Biochemist: The target is the molluscan EKC/KEOPS complex subunit CGI121.

Target sequence: MATYKKIRHILYPDLTITLALYTGLESCKVLRKYVMEGEIVASLLKTSMIVDPFQVLTAANKAVHLWQTNNMITKNVHSEILYCLSPSKNISESFRSFGAADSDDSVFVAVVDDAEDKTLNRISEILEQSPTDIDAVASLSDTELISKAYKLTEEELSVYPILDALVSRIAAKEIITAGKGKS

Starting minibinder: MSKEKLKKLRKKLDKILEMAEKGDDGLEKAILKAAELGKEIKDKDDKLAFYIGLQVAINIILKKR

Structure prediction before any mutation:
């Protein structure tokens, strides 16, 4: 049984966000090549940097709004998901840290407006498997790397779940350094 | 979200808005305080709506600068 999620965008309900997890891969190399060449239109996210599908859902909702209002930092909505997910304002660093690498044995996939699951089915064909239970991403997380990337403190995590710390940073990314990064 | 929980959230947001209106340095502080307030929302659908609404407001503010 497929355990991926298809969720309507909160502001643009005619658009959907499809989230899926694949594990047990020999590599992501072929899929990444298809995405880099434009044959597959999707976000390929590094599972070690994700604690919960809600983290990605938040970034994807934000990225789609930026796309719909012509306020994207990157060239397309799927790369914008990677950028919004990342705490870094450096585009290359964001892609390196949050994008799946060729050698990864798992990948978290996000697809905007995947009518009839066409893109998801094509990804499943390339990887020769169906999606895994999406909630399994929590067991793949590297909380030390996540804490370093998002600059989490033990004090904050003693009060709030890690997911809340991440989502608040994704939402307010621009304000945290809005005045300081421009001088 | 229950009506009582929403009423408490609204009161906190009203105070944050007063902060944003009172000073030149208040707007960014108010936005960061609002982001902290979102952590108090337990229902994930309500939390998503709150944070996307906050991000929309941030985008409008930055576009005008």
């Amino acid at each position: 049984m497929a355990t991926y999620k298809k969720i309507r965008h909160i502001l643009y309900p005619d658009l959907t966000i499809t989230l899926a997890l694949y594990t047990g891969l020999e590599s992501c190399k072929v899929l990444r090549k298809y995405v880099m060449e434009g044959e597959i239109v999707a976000s390929l996210l590094k599972t070690s940097m994700i604690v919960d599908p809600f983290q990605v859902l938040t970034a994807a909702n934000k990225a789609v709004h930026l796309w719909q209002t012509n306020n994207m930092i990157t060239k397309n909505v799927h790369s914008e998901i990677l950028y919004c997910l990342s705490p870094s304002k450096n585009i290359s660093e964001s892609f390196r840290s949050f994008g799946a690498a060729d050698s990864d044995d798992s990948v978290f996939v996000a697809v905007v407006d995947d009518a009839e699951d066409k893109t998801l089915n094509r990804i499943s064909e390339i990887l020769e498997q169906s999606p895994t239970d999406i909630d399994a991403v929590a067991s793949l997380s590297d909380t030390e790397l996540i804490s370093k990337a998002y600059k989490l403190t033990e004090e904050e995590l003693s009060v709030y779940p890690i997911l809340d710390a991440l989502v608040s940073r994704i939402a307010a990314k621009e304000i945290i350094t809005a005045g300081k990064g421009k001088s | 979200m229950s009506k009582e929980k929403l009423k408490k959230l609204r009161k906190k947001l009203d105070k944050i808005l007063e902060m944003a209106e009172k000073g030149d340095d208040g707007l960014e502080k108010a936005i960061l305080k609002a982001a902290e307030l979102g952590k108090e929302i337990k229902d994930k659908d309500d939390k998503l709506a709150f944070y996307i609404g906050l991000q929309v407001a941030i985008n409008i503010i930055l576009k005008k600068r």

Structural biologist: Every structure and binding outcome here is computed, not measured.

Biochemist: If the binder carries L17V/Y51V/I58L, does binding suffer?

Structural biologist: Yes, predicted binding suffers badly. In the starting design, our baseline, Y51 rests against target V167, S168 and A171, and I58 against target A172 and I175, while binder L17 makes no stable contact. The mutant has no reliable pose, and the three effects can't be separated.

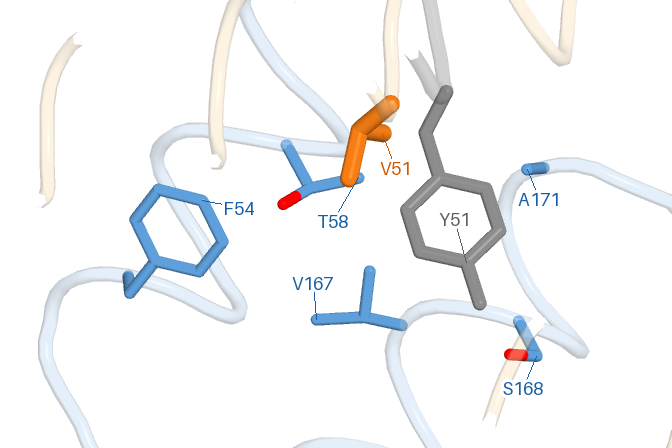
Y51V near target V167, S168 and A171, with the old side chain gray, the new one orange and target residues blue. Only one of the repeated predictions is pictured each time, with dashes for its possible hydrogen bonds; the discussion ignores those that don't recur across predictions.

Biochemist: Any binding penalty from G38L/I58L/L62A?

Structural biologist: Yes, a large predicted penalty, with no convincing placement on the target. Alanine shortens binder L62, which lies against target E174. Binder G38 has no lasting contact, but leucine there might crowd the fold.

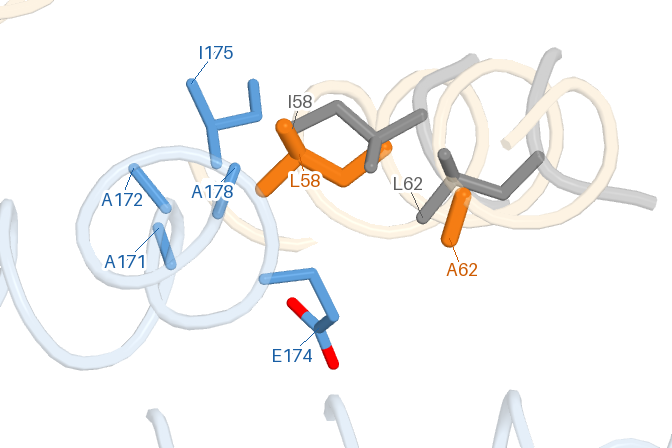
I58L/L62A near target A172, E174 and I175.

Biochemist: Describe how Y51I binds compared with the baseline.

Structural biologist: Much more weakly, in the model. Isoleucine keeps target V167 and A171 but trades S168 for T58, which binder L48 stops touching. Binder Q55 gains target A171. A short, branched side chain probably fills this site less well than the ring.

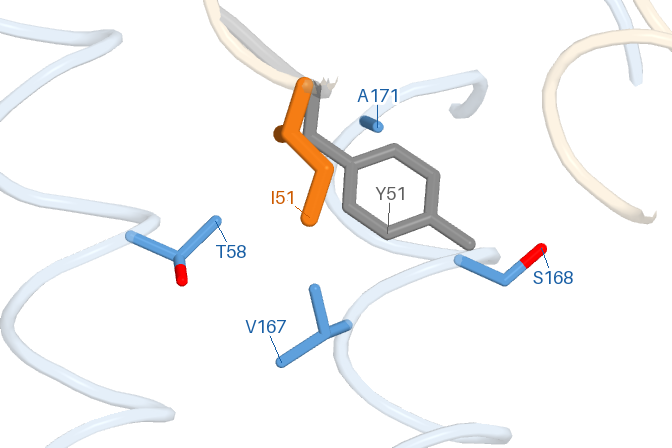
Y51I near target T58, V167, S168 and A171.

Biochemist: Tell me whether E36R/E40I/I58T affects binding.

Structural biologist: It seems to: predicted binding weakens sharply, leaving no dependable pose. E36R removes a negative charge near target E156, but E40I gives up the hydrogen bond to target Y160, and I58T offers target I175 less hydrophobic surface. Those losses may outweigh any relief.

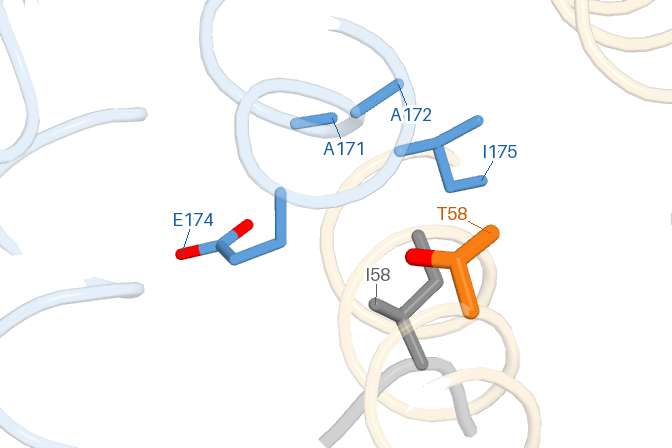
I58T near target A172 and I175.

Biochemist: How should E40A/Y51E/I52S rank against the baseline?

Structural biologist: Far below it in predicted binding, and its placement is uncertain. Binder I52 normally nestles against target I10, L11, N61 and K62. Making it small and polar while charging position 51 plausibly spoils the hydrophobic center. Alanine at 40 also can't hydrogen-bond to target Y160.

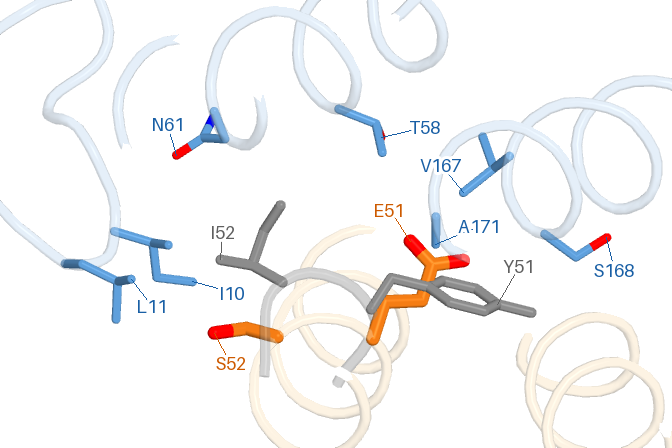
Y51E/I52S laid onto the baseline pose, near target I10, L11, V167 and A171.

Biochemist: What would you anticipate from I31A/K47Q/L48V?

Structural biologist: A steep decline in modelled binding, without a trustworthy pose. Binder I31, against target I175, shrinks, as does binder L48, against target I10, F54, L57, T58 and N61. K47Q removes the charge paired with target D164. Any of these could contribute.

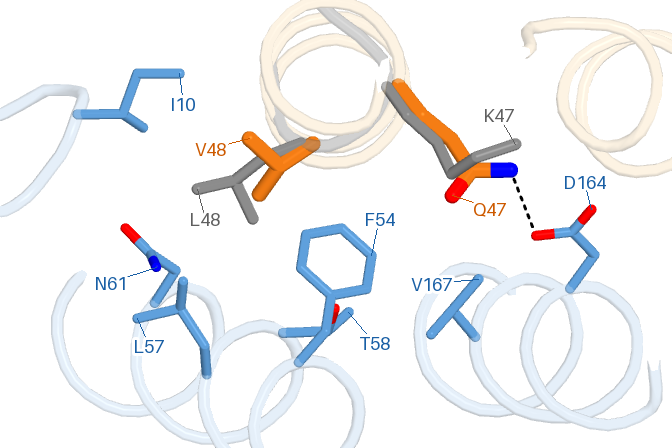
K47Q/L48V near target F54, L57, T58 and D164.

Biochemist: Would binding suffer with L32S/K39R/E40D?

Structural biologist: No, it's predicted to hold steady in a shifted pose. Binder position 32 loses target I175, 39 its salt bridge to target E156, and 40 its hydrogen bond to target Y160. Perhaps compensating, binder R39 hydrogen-bonds to target D164 and the V159 backbone, binder L27 reaches target I175, and binder A35 meets target Y160 and D164. The baseline stays.

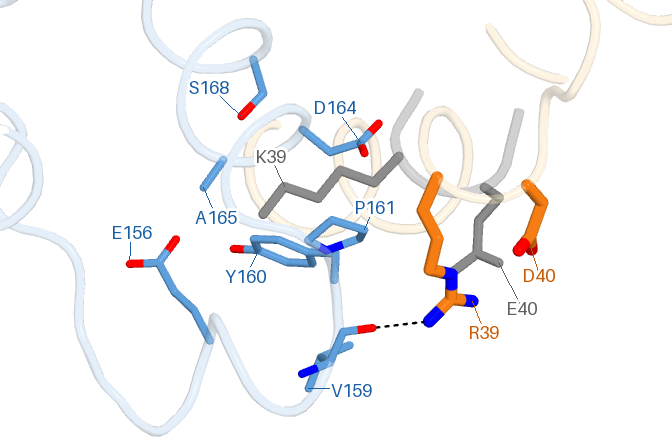
K39R/E40D near target E156, V159, Y160 and D164.

Biochemist: Any binding penalty from K47Y/Y51F/Q55D?

Structural biologist: Yes, a heavy one is predicted, and the pose is unresolved. K47Y forfeits the salt bridge to target D164, and Y51F keeps the ring but drops its hydroxyl. Q55D puts an acid where glutamine meets target K62, which could attract, but any benefit fails to rescue the combination.

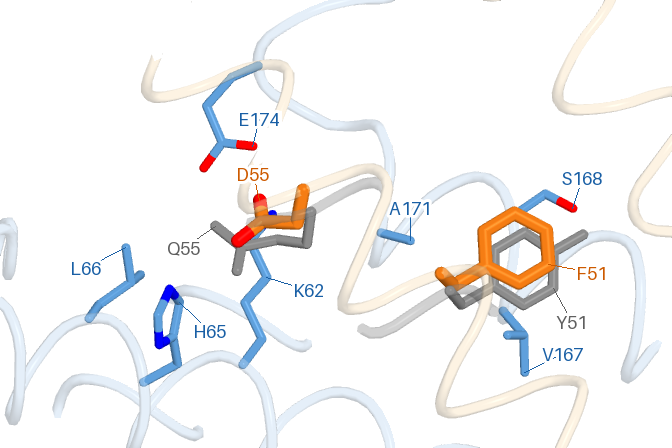
Y51F/Q55D near target K62, V167, S168 and A171.

Biochemist: Describe how I31L compares with the baseline.

Structural biologist: It's expected to bind about as well, and isn't kept. Both side chains touch target I175, which seems to accept either hydrophobic shape.

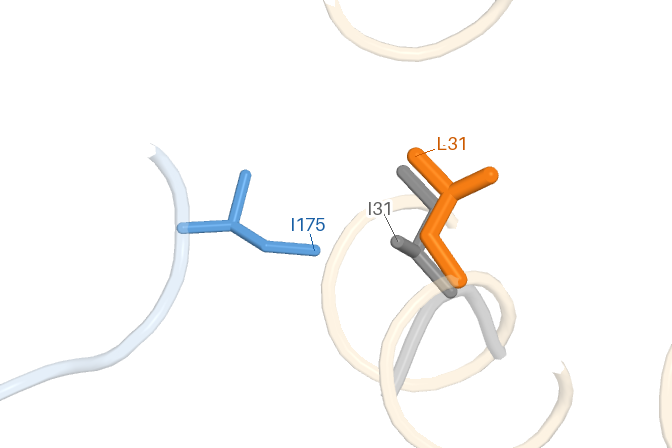
I31L beside target I175.

Biochemist: Tell me whether K63A affects binding.

Structural biologist: It doesn't appear to in the model, so the baseline stands. The lysine only grazes target T69 and N71, and alanine makes no lasting contact, so there is probably little to lose.

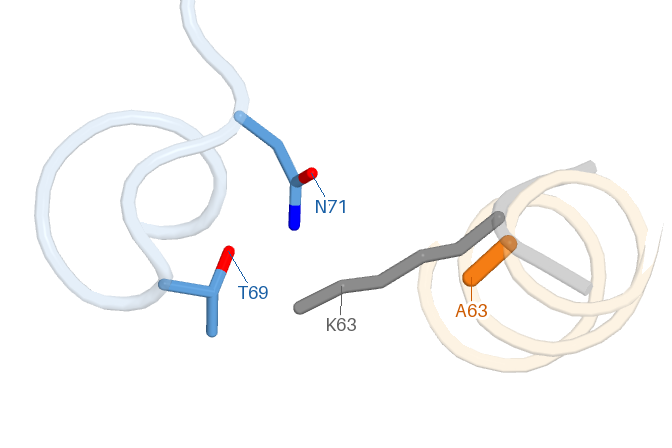
K63A near target T69 and N71.

Biochemist: Where should K39F/K44G/K47N rank?

Structural biologist: Far below the baseline in computed binding, with no credible pose. These binder lysines form salt bridges with target E156, D52 and D164, respectively. Removing them together likely spoils the match to this acidic surface, and glycine may also loosen the binder's third helix.

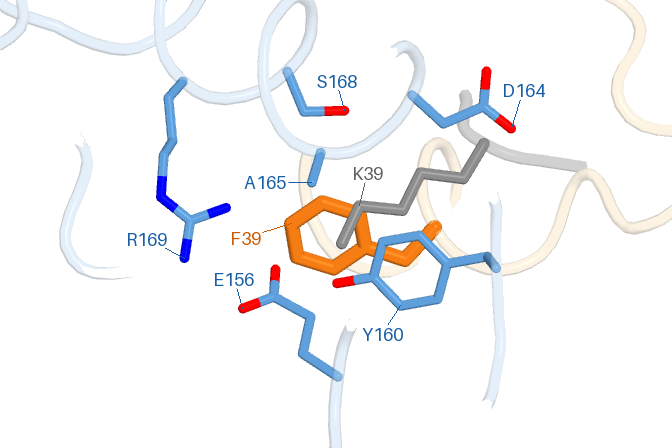
K39F near target E156, Y160 and D164.

Biochemist: What would you anticipate from Y51V alone?

Structural biologist: A large predicted decline, and the binder can't be placed reliably. Valine is probably too short to cover target V167, S168 and A171 as tyrosine does. This mutation alone could account for the result of L17V/Y51V/I58L.

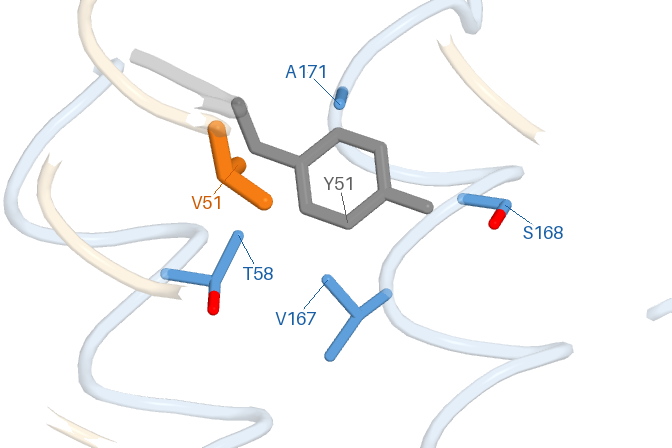
Y51V near target T58, V167, S168 and A171.

Biochemist: If the binder carries L27A/A35S/V56I, does binding suffer?

Structural biologist: No, predicted binding improves greatly, and this becomes the baseline. Binder I56 lies against target H65 as valine does, with an extra carbon that may fit more snugly. Binder position 27 still lacks a stable contact, and 35 still just brushes target S168 and A172. Elsewhere, binder E40 settles against target Y160 and binder K39 escapes the like charge of target R169, while binder I52 and I58 lose target K62 and A172, respectively. These modest changes don't explain so large a gain, and no single mutation can be credited.

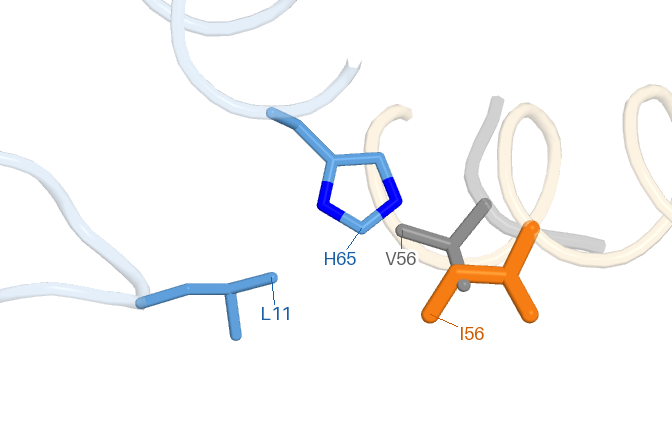
V56I near target L11 and H65.

Biochemist: Any penalty from L32I/K39R/I58L?

Structural biologist: Yes, modelled binding is weaker, and the pose moves. Binder position 32 lets go of target I175 and I176, and 58 trades target E174 for A172. Binder R39 lies against target Y160, P161 and D164 but lacks the salt bridge to E156, and binder E40 loses target Y160. New contacts, including a hydrogen bond from binder D24 to target T177, apparently don't make up the difference.

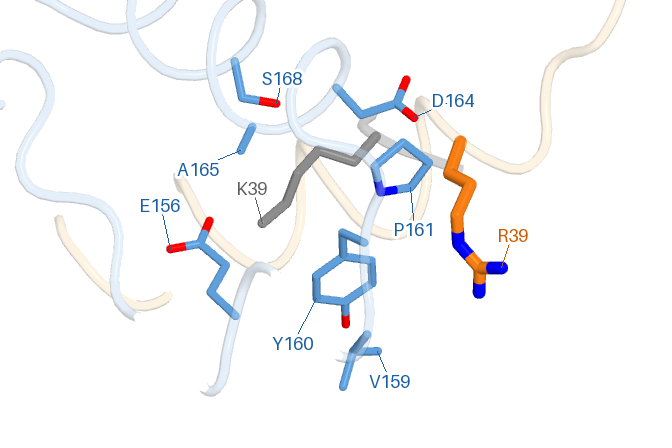
K39R near target E156, Y160, P161 and D164.

Biochemist: Describe how K39H/I58K/K63H binds.

Structural biologist: Far more weakly than the baseline, by prediction, and without a clear pose. Histidine at 39, shorter and mostly neutral, is unlikely to keep the salt bridge to target E156. Lysine at 58 might suit target E174, but puts a charge beside hydrophobic I175. Position 63 probably matters less, since it tolerates alanine.

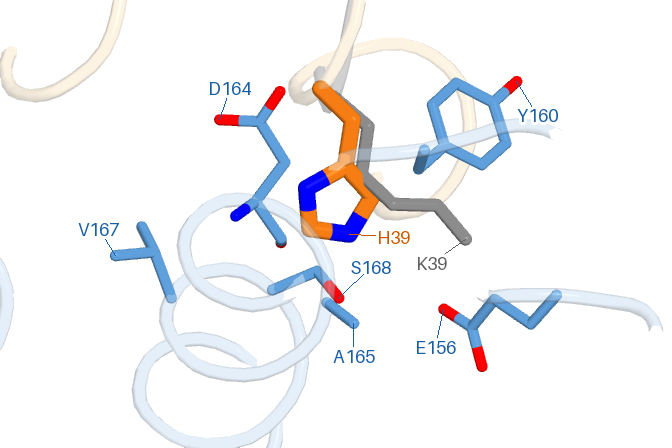
K39H laid onto the baseline pose, near target E156, Y160 and D164.

Biochemist: Tell me whether E28K/Q55A/N59E affects binding.

Structural biologist: It seems to: computed binding weakens greatly. Binder position 28 still touches target I175. Position 55 loses target L66 and its hydrogen bond to K62, but gains A171. Position 59 goes from light contact to hydrogen bonds with target H65 and N71, while binder E40 loses its packing against target Y160. The contacts don't readily explain so steep a drop.

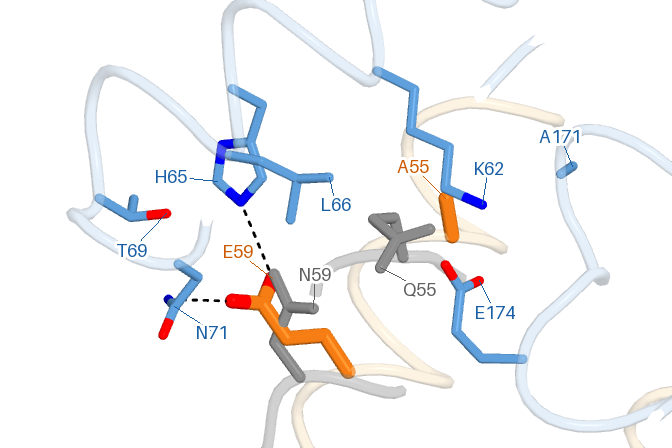
Q55A/N59E near target K62, H65, L66 and N71.

Biochemist: How should Q55A alone rank against the baseline?

Structural biologist: Above it in predicted binding, so it's carried forward. Alanine gives up target L66 and the hydrogen bond to K62, yet still touches that lysine. Binder I52 regains target K62, and binder I56 reaches target L11, so the smaller side chain may let the helix seat better. That suggests the triple mutant's penalty involves E28K, N59E or both.

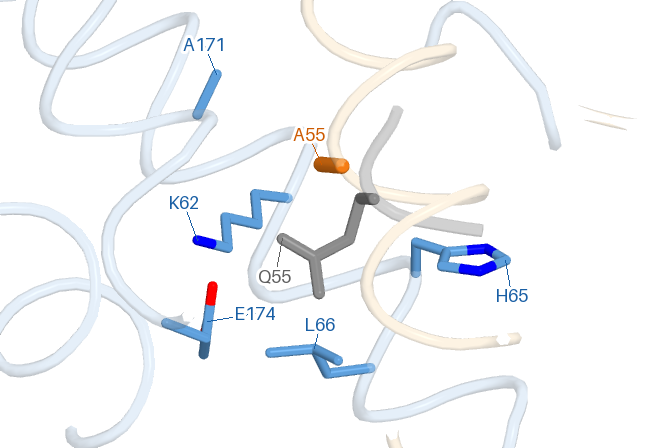
Q55A near target K62, H65 and L66.

Biochemist: Which design is best overall?

Structural biologist: The one carrying L27A/A35S/Q55A/V56I. It's predicted to bind far better than the start, with a confidently modelled interface.

Final sequence: MSKEKLKKLRKKLDKILEMAEKGDDGAEKAILKASELGKEIKDKDDKLAFYIGLAIAINIILKKR

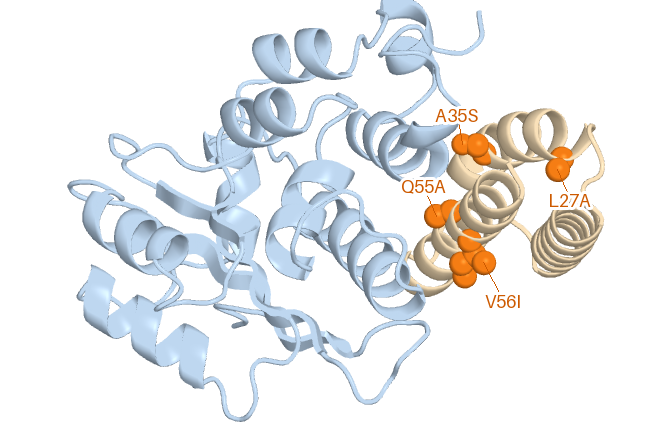
The final complex, with the target pale blue, the binder pale orange and side chains that differ from the start as orange spheres.

Biochemist: What does this target want from a binder?

Structural biologist: The predictions favor a hydrophobic face on the binder's third helix: L48 against target F54 and L57, I52 against target I10 and L11, and tyrosine at 51 across target V167, S168 and A171. They prefer alanine to glutamine at 55, and support isoleucine at 56 together with A27 and S35. Binder I31, L32 and I58 surround target I175, with leucine also acceptable at 31. Around that core, they favor binder lysines at 39, 44 and 47, facing target E156, D52 and D164.

They argue most directly against valine or isoleucine at 51. From combined mutations only, they also discourage stripping those lysines, shrinking 48 or 52, making 58 polar or charged, and pairing E28K with N59E.